User: The target is a multi-ubiquitin domain-containing protein from Bacillota.

Target sequence: MEQNFKKVYVGVELEVSPEGKVRPVSITYVDGITYEVDRVRQVTRAHATKVVGTGIRYSIVVKGKDTFLFEDEGKWFVEGHAEN

Starting antibody Fv, numbered sequentially along each chain: VH: QVQLVQSGAEVKKPGSSVKVSCKASGYTFSYFEIHWVRQAPGQGLEWMGIILPLYGTPYYNQRFKGRVTITADESTSTAYMELSSLRSEDTAVYYCARLGGTGPEEFYWGQGTLVTVSS VL: DIVMTQTPLSLSVTPGQPASISCRSSQSLVGSDGISLLHWYLQKPGQSPQLLIYKVSNRASGVPDRFSGSGSGTDFTLKISRVEAEDVGVYYCMQTYGLTVTFGQGTKLEIK

Modelled complex:
């Protein structure tokens, strides 16, 4: 069985520079818990993700762990496994 | 064919500063962190700091007490490391590098720049 | 800072014999995918460091299968099943888990 990506939508606090550069600052999950984004390591187009079309992928550090954060047409999400 | 090409060797006097350049090619410069690492003769590797050129905000190893400045110029795909108030113990080879990511293509080193501080 | 401790600091090995290098971190290096962000480099004399192993056990392109890595969390091992003359140099472990990057002290490998 191949493991499927599932979009888990999150709230995001953003900093936006005068030049329009977007930096995610924190992520709030549906359970209401907010995690600070400690660092953005890289930013790429999300076509490397199997299910995502033209969005942006942020490779970020949250609580010392690498995580992918995606933005597509104003919606923000992380990857999750299919339902357990 | 990711390449990181550094500026040439320098000889400096104590108390002066040095600025080493690192020209990147073969990838989207702004989107990947650039690290600076040095190696004194006969010694191990010492991490100096990092920048993501997209945001221009560097992070430094505190051991340098604010003597290091890391910058990036997106228009020329070039990162810079400036070390001020040079001491003889700053004699080292200075490397720029990509040191992170999910695969082997994320790990690249420049050729190194020897900085000699003569007393 | 995450302290990385390598042992031994030097090795002298007869060609064809195995070698083993240990790296211990002062805190867990486990990333979001459950894999530790621990990597191994070889610096041959007069050269820049070159990647051998990334994320504990993945060989970089062109690295012979006599090199293997293992471990998790805080304890990691690089093994060379059969040392060859071209393996001479200094081996470093490196962590990319933290906001800062740190290296082990290095292990110098020499041929007897």
């Amino acid at each position: 069985m191949e493991q499927n990506f599932k979009k888990v939508y999150v709230g995001v606090e953003l900093e936006v520079s005068p030049e329009g550069k977007v930096r995610p600052v924190s992520i709030t999950y549906v359970d209401g818990i907010t995690y600070e984004v400690d660092r953005v390591r890289q930013v790429t187009r999300a076509h490397a993700t199997k299910v995502v079309g033209t969005g942006i992928r942020y490779s970020i550090v949250v609580k010392g762990k690498d995580t992918f954060l995606f933005e597509d047409e104003g919606k923000w999400f992380v990857e999750g496994h299919a339902e357990n | 064919q990711v390449q990181l090409v550094q500026s040439g060797a320098e000889v400096k006097k104590p108390g002066s500063s040095v600025k080493v350049s690192c020209k990147a090619s073969g990838y989207t410069f702004s989107y990947f962190e650039i690290h600076w690492v040095r190696q004194a003769p006969g010694q191990g590797l010492e991490w100096m700091g990092i920048i993501l050129p997209l945001y221009g905000t560097p992070y430094y190893n505190q051991r340098f007490k604010g003597r290091v400045t890391i910058t990036a110029d997106e228009s020329t795909s070039t990162a810079y490391m400036e070390l001020s108030s040079l001491r003889s113990e700053d004699t080292a080879v200075y490397y720029c590098a990509r040191l992170g990511g999910t695969g082997p293509e994320e790990f690249y080193w420049g050729q190194g720049t020897l900085v000699t501080v003569s007393s | 800072d995450i302290v990385m401790t390598q042992t031994p600091l030097s090795l002298s090995v007869t060609p064809g014999q195995p070698a083993s290098i240990s790296c211990r971190s002062s805190q867990s290096l486990v990333g979001s995918d459950g894999i530790s962000l621990l990597h191994w480099y070889l610096q041959k004399p007069g050269q820049s460091p070159q990647l051998l192993i990334y994320k504990v056990s993945n060989r970089a392109s062109g690295v012979p299968d006599r090199f293997s890595g293992s471990g998790s969390g805080t304890d990691f091992t690089l093994k060379i099943s059969r040392v060859e003359a071209e393996d001479v140099g200094v081996y470093y472990c490196m962590q990319t888990y933290g906001l800062t990057v740190t290296f082990g002290q290095g292990t110098k490998l020499e041929i007897k």

Model: All structures and binding effects described here are computed, not measured.

User: What does heavy p.Glu33Tyr / light p.Leu99Glu do?

Model: This variant is predicted to bind far worse than the start. Heavy Glu33 originally forms salt bridges with target Arg39 and Arg41, and light Leu99 rests against target Arg39. The variant has no reliable pose, but removing the acid that pairs with both arginines is a plausible cause.

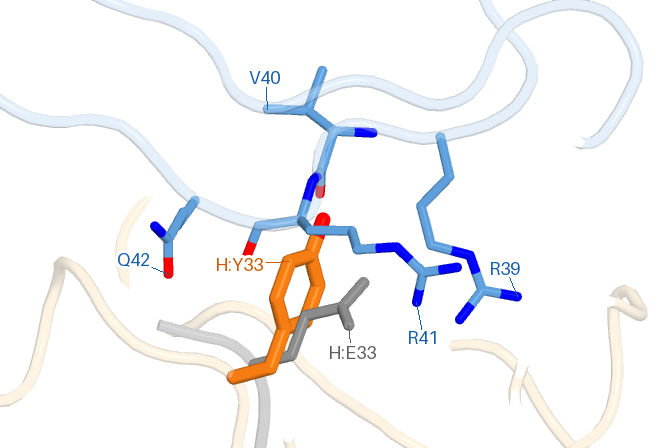
Heavy p.Glu33Tyr is overlaid on the starting pose, with the old side chain gray, the new one orange and target Arg39 to Gln42 blue. The close-ups each come from a single predicted structure, whose polar contacts are dashed; the description keeps to bonds found in a majority of the models.

User: And light p.Asp33His / p.Tyr97Asn?

Model: Predicted binding is stronger, making this the current lead. In CDR-L1, light His33 lies against target Phe68, whereas the aspartate had no steady partner. Light position 97 only grazes the target with either residue, but neighbouring Gly98 gains backbone hydrogen bonds to target Arg39 and Asp66. Either substitution could be responsible.

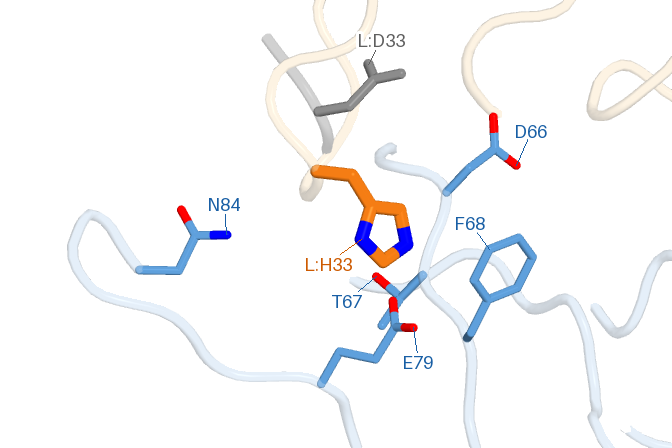
Light p.Asp33His is shown with target Asp66, Phe68 and Glu79.

User: What about light p.His33Tyr / p.Leu99Gln on that lead?

Model: Predicted binding is about the same, so the lead stays. Light Tyr33 keeps the contact with target Phe68, reaches Phe5 and hydrogen-bonds to Glu79. Light Gln99 retains the backbone bond to target Arg39 but loses leucine's contact with Val61. Gain and loss may cancel.

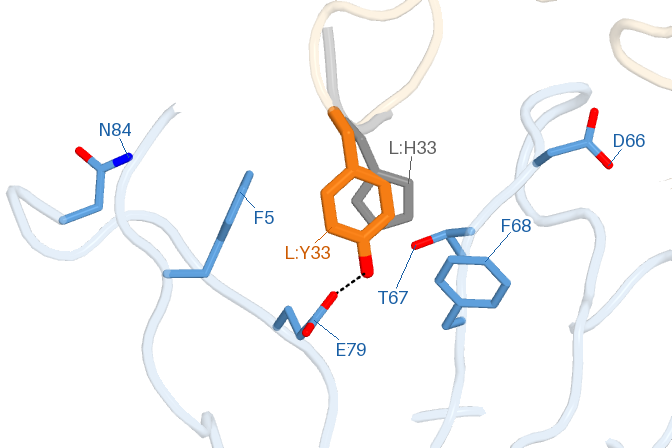
Light p.His33Tyr is shown with target Phe5, Phe68 and Glu79.

User: How does heavy p.Glu33Met / p.Leu52Pro fare?

Model: It is predicted to bind much worse and cannot be placed with confidence. Methionine lacks the charge that pairs heavy Glu33 with target Arg39 and Arg41. Proline replaces a leucine nestled against target Val40 and Arg41, and might also distort CDR-H2.

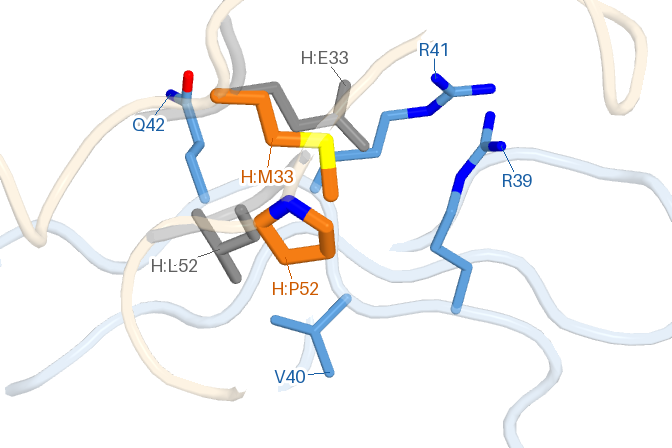
Heavy p.Glu33Met / p.Leu52Pro is overlaid on the earlier pose beside target Arg39 to Gln42.

User: What happens with light p.Leu37Ala / p.Leu99Gln?

Model: Predicted binding is essentially unchanged, and neither substitution is kept. Light Ala37 loses leucine's contact with target Asp66, and light Gln99 gives up target Val61. Light Gly98 also loses its bonds to target Arg39 and Asp66, so these contacts appear dispensable here.

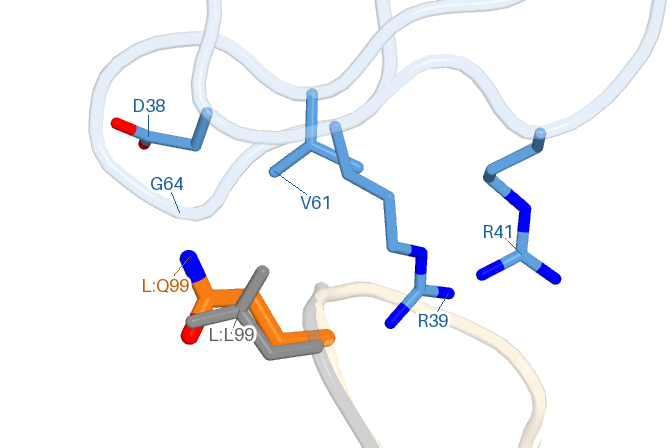
Light p.Leu99Gln appears with target Asp38, Arg39 and Val61.

User: And heavy p.Tyr55Arg / p.Thr102Ser?

Model: Predicted binding is far weaker. In the current lead, heavy Tyr55 hydrogen-bonds to the backbone of target Val22 and lies against Val22, Arg23 and Val40, while heavy Thr102 touches target Phe68. No dependable pose emerges, but arginine may suit that partly nonpolar, partly positive patch poorly, and serine lacks threonine's methyl group.

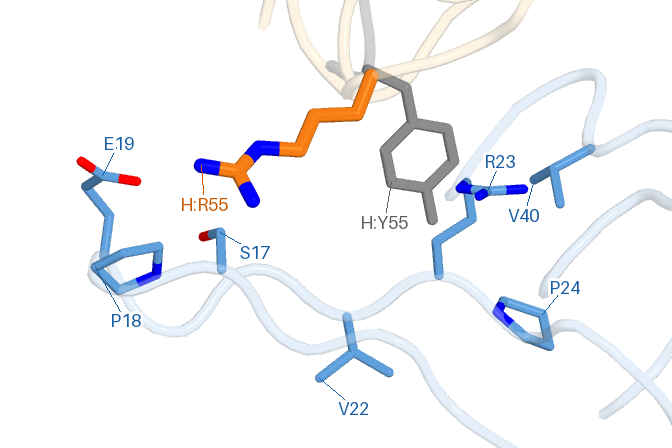
Heavy p.Tyr55Arg appears with target Val22, Arg23 and Val40.

User: What about heavy p.Tyr31Asp / light p.His33Asp?

Model: The variant is predicted to bind worse. Heavy Asp31 keeps the backbone bond to target Val43 but trades tyrosine's packing there for a salt bridge to target Arg45. Light Asp33 lets go of target Phe68, and heavy Glu33 and light Gly98 lose backbone bonds. The new charge pair apparently cannot compensate.

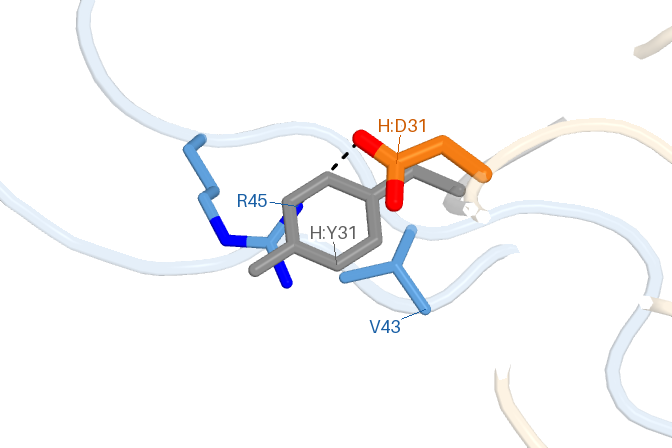
Heavy p.Tyr31Asp is drawn with target Val43 and Arg45.

User: How about light p.Gly98Gln / p.Leu99Glu?

Model: Here predicted binding is weaker. The backbone of light Gly98 bonds to target Arg39, Arg41 and Asp66, whereas glutamine keeps only the Arg41 bond. Light Glu99 still bonds to target Arg39 but no longer rests on Val61. Glycine's flexibility may help CDR-L3 fit, though its effect is not isolated.

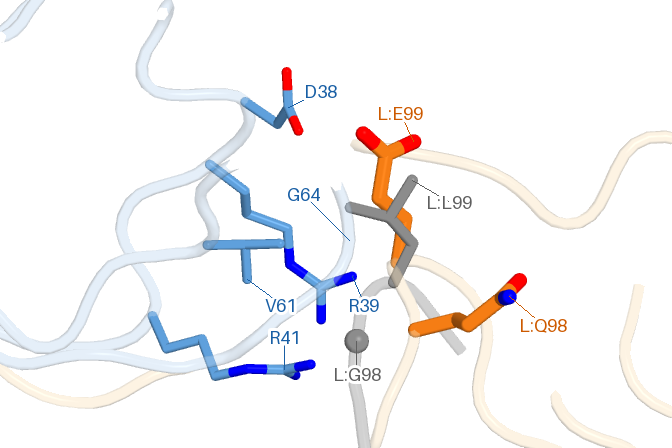
Light p.Gly98Gln / p.Leu99Glu is drawn with target Arg39, Arg41 and Val61.

User: What does heavy p.Glu33Asp / light p.Ser32Leu do?

Model: It is predicted to bind better and becomes the current lead. The shorter heavy Asp33 preserves the salt bridges to target Arg39 and Arg41. Light Leu32 exchanges serine's side-chain hydrogen bonds for packing against target Lys65 and Thr67. Heavy Thr57 and light Ser28 gain backbone bonds, while light Gly98 loses those to the target arginines, so the benefit has no clear single source.

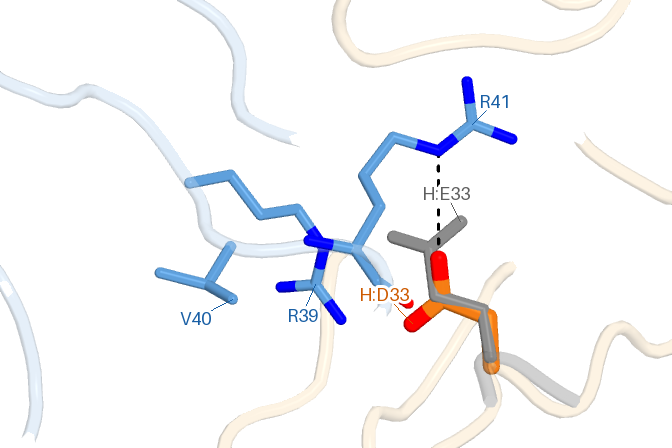
Heavy p.Glu33Asp is shown with target Arg39, Val40 and Arg41.

User: And heavy p.Asp33Glu / light p.His33Asn?

Model: Predicted binding hardly changes, and the lead stands. Either acid at heavy position 33 bridges both target arginines. Light Asn33 only brushes target Asp66, Thr67 and Phe68, where histidine sat closely. New backbone bonds from light Val30 and Gly98 may offset that loss.

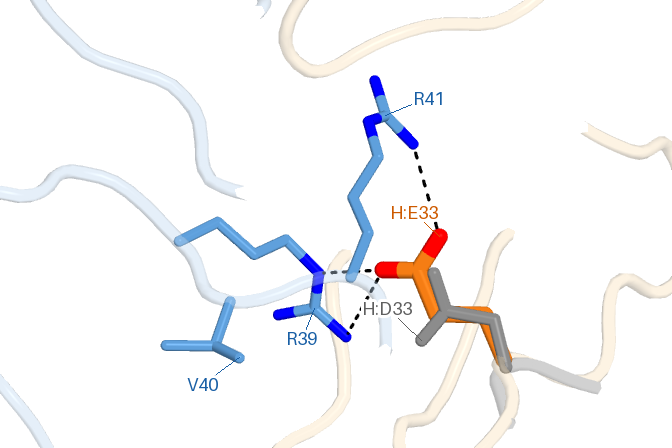
Heavy p.Asp33Glu is shown with target Arg39, Val40 and Arg41.

User: What happens with heavy p.Tyr31Ile / p.Tyr55Val?

Model: This pair is predicted to bind far worse, with no trustworthy pose. In the lead, heavy Tyr31 covers target Val43, and heavy Tyr55 spans target Val22, Arg23 and Val40. Smaller branched side chains probably cannot match those rings, and valine has no hydroxyl to offer the target Val22 backbone.

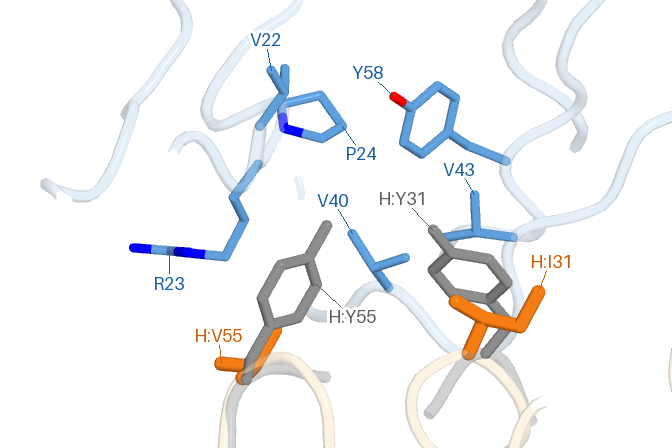
Heavy p.Tyr31Ile / p.Tyr55Val is overlaid on the earlier pose near target Val22, Arg23, Val40 and Val43.

User: How does heavy p.Asp33Glu / light p.Leu32Phe compare?

Model: Its predicted binding is weaker. The salt bridges from heavy position 33 persist. Light Phe32 still touches target Thr67 but loses the Lys65 contact and the Asp66 backbone bond, and light His33 loses its packing against target Asp66 and Thr67. The bulkier ring may unsettle CDR-L1, although the longer acid could contribute.

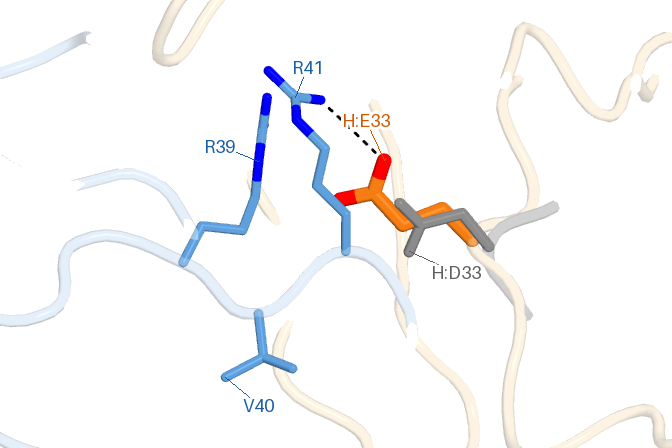
Heavy p.Asp33Glu appears beside target Arg39, Val40 and Arg41.

User: What about heavy p.Ile50Leu / p.Leu52Tyr?

Model: Predicted binding is much weaker. In the lead, heavy Ile50 only skims target Arg39 and Arg41, while heavy Leu52 fits against target Val40 and Arg41. Tyrosine may be too large there, but the variant's pose is too uncertain to tell.

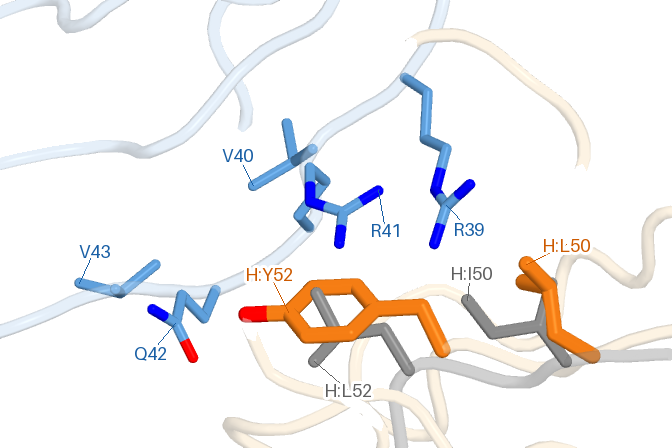
Heavy p.Ile50Leu / p.Leu52Tyr appears with target Arg39 to Val43.

User: And heavy p.Phe32Tyr / p.Thr57Ser?

Model: Although both substitutions are conservative, the variant is predicted to bind far worse. Heavy Tyr32 keeps phenylalanine's contact with target Gln42 but loses Thr44, and heavy Ser57 drops the backbone bond to target Arg39. Among other losses, heavy Asp33 no longer forms a salt bridge with target Arg41, suggesting that small changes nearby can disturb this pairing.

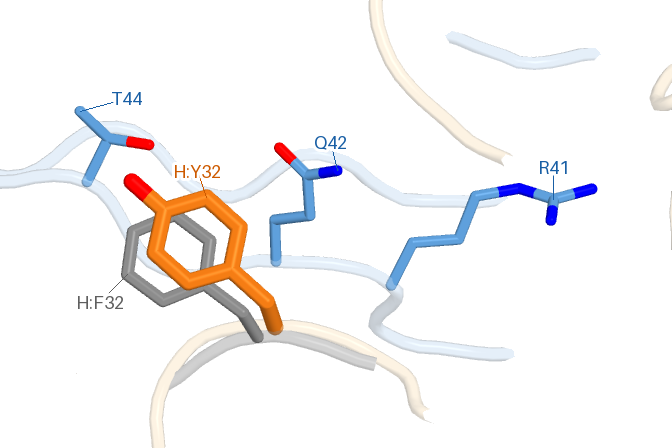
Heavy p.Phe32Tyr is drawn with target Arg41, Gln42 and Thr44.

User: What does heavy p.Gly100Arg / light p.Gly98Glu do?

Model: Predicted binding is far weaker, and no pose is reliable. In the lead, heavy Gly100 lightly contacts target Arg41 and Gln42, and light Gly98 bonds through its backbone to target Asp66. Each substitution would put bulk near a like charge, so crowding and repulsion are both plausible.

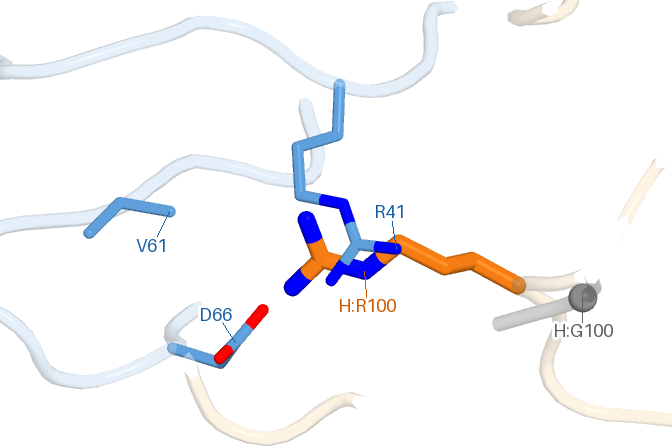
Heavy p.Gly100Arg is overlaid on the earlier pose near target Arg41, Val61 and Asp66.

User: How about heavy p.Thr57Arg / p.Pro104Asp?

Model: This variant is predicted to bind better and takes over as the current lead. In CDR-H3, heavy Asp104 touches and hydrogen-bonds to target Gln42, whereas proline had no lasting contact. Heavy Gly100 and Gly103 gain backbone bonds to target Gln42 and target Arg57, respectively, though heavy Glu106 loses its bond to Gln42. Heavy Arg57 keeps the backbone bond to target Arg39 and lies against target Arg23 despite their like charges. A better-seated CDR-H3 may explain the gain, but neither substitution is tested alone.

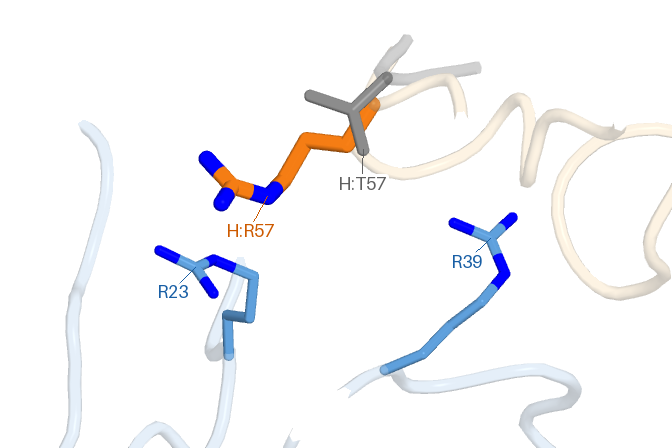
Heavy p.Thr57Arg is shown with target Arg23 and Arg39.

User: What happens with light p.Leu32Asn / p.Gly98Gln?

Model: Predicted binding becomes much weaker. Light Asn32 adds hydrogen bonds to target Asp66 and Thr67 but loses leucine's contact with Phe68, and light Gln98 loses the backbone bond to target Asp66. Light His33 also leaves target Phe68, while heavy Gly100 and Asp104 lose their bonds to target Gln42. The new polar contacts seem a poor exchange.

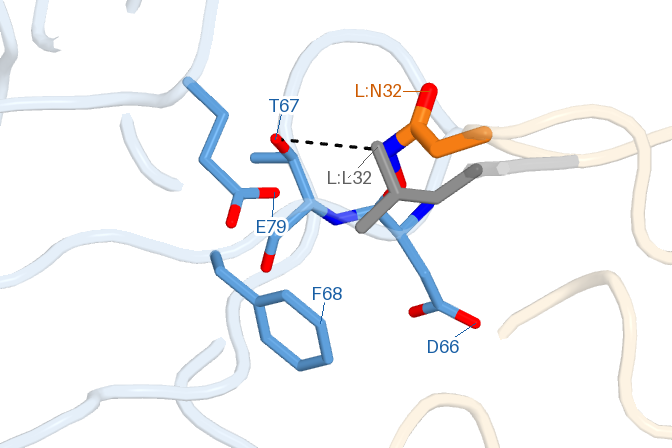
Light p.Leu32Asn is shown with target Asp66, Thr67 and Phe68.

User: And heavy p.Asp33Phe / p.Arg57Gln?

Model: It is predicted to bind far worse, without a credible pose. Phenylalanine cannot replace the salt bridges from heavy Asp33 to target Arg39 and Arg41. That is the likelier cause, though glutamine may also forfeit the packing of heavy Arg57 against target Arg23.

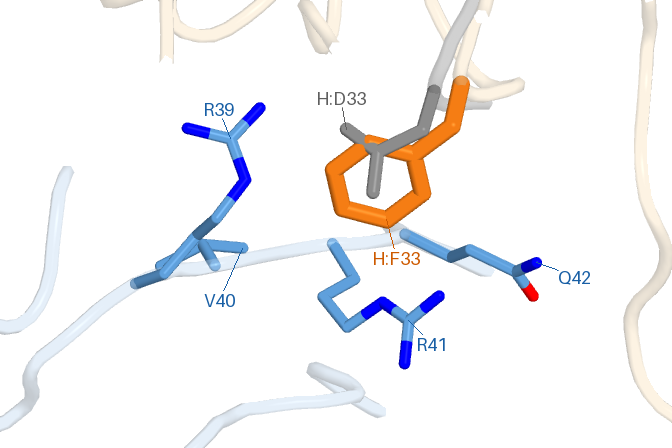
Heavy p.Asp33Phe is overlaid on the earlier pose beside target Arg39 to Gln42.

User: Which design ranks best overall?

Model: The best carries heavy p.Glu33Asp / p.Thr57Arg / p.Pro104Asp and light p.Ser32Leu / p.Asp33His / p.Tyr97Asn. It is predicted to bind far better than the start, with a confidently modelled interface.

Its sequence is: VH: QVQLVQSGAEVKKPGSSVKVSCKASGYTFSYFDIHWVRQAPGQGLEWMGIILPLYGRPYYNQRFKGRVTITADESTSTAYMELSSLRSEDTAVYYCARLGGTGDEEFYWGQGTLVTVSS VL: DIVMTQTPLSLSVTPGQPASISCRSSQSLVGLHGISLLHWYLQKPGQSPQLLIYKVSNRASGVPDRFSGSGSGTDFTLKISRVEAEDVGVYYCMQTNGLTVTFGQGTKLEIK

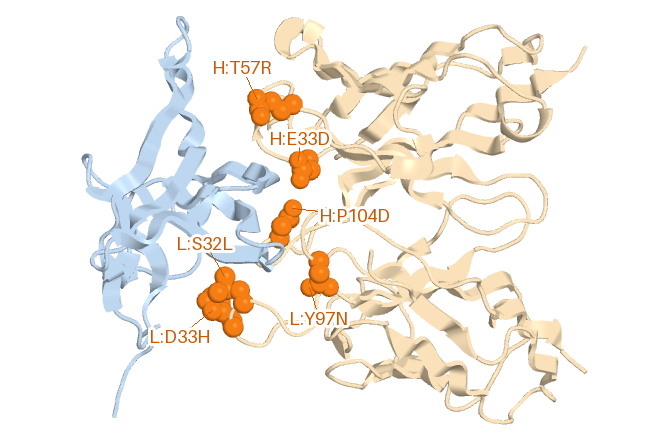
The final complex shows the target in pale blue and the binder in pale orange, with side chains that differ from the start as orange spheres.

User: What does this target want from a binder?

Model: The predictions favor an acid, aspartate or glutamate, at heavy position 33 to pair with target Arg39 and Arg41. Around it, they favor closely fitting nonpolar and aromatic side chains: heavy Tyr31 on target Val43, heavy Phe32 on target Gln42 and Thr44, heavy Leu52 on target Val40, and heavy Tyr55 by target Val22 and Arg23. Heavy Asp104, bonding to target Gln42, is favored together with heavy Arg57.

On the light chain, the preferred combination sets Leu32 and His33 against the target's Thr67 and Phe68 patch, and tyrosine may also serve at position 33. Light positions 37 and 99 appear more tolerant.

Because substitutions come in pairs, individual preferences remain inferences. Still, the predictions argue against removing the acid at heavy 33, replacing heavy Leu52 or Tyr55, enlarging heavy Gly100 or light Gly98, or giving up packing on target Val43 and Phe68 for extra polar contacts.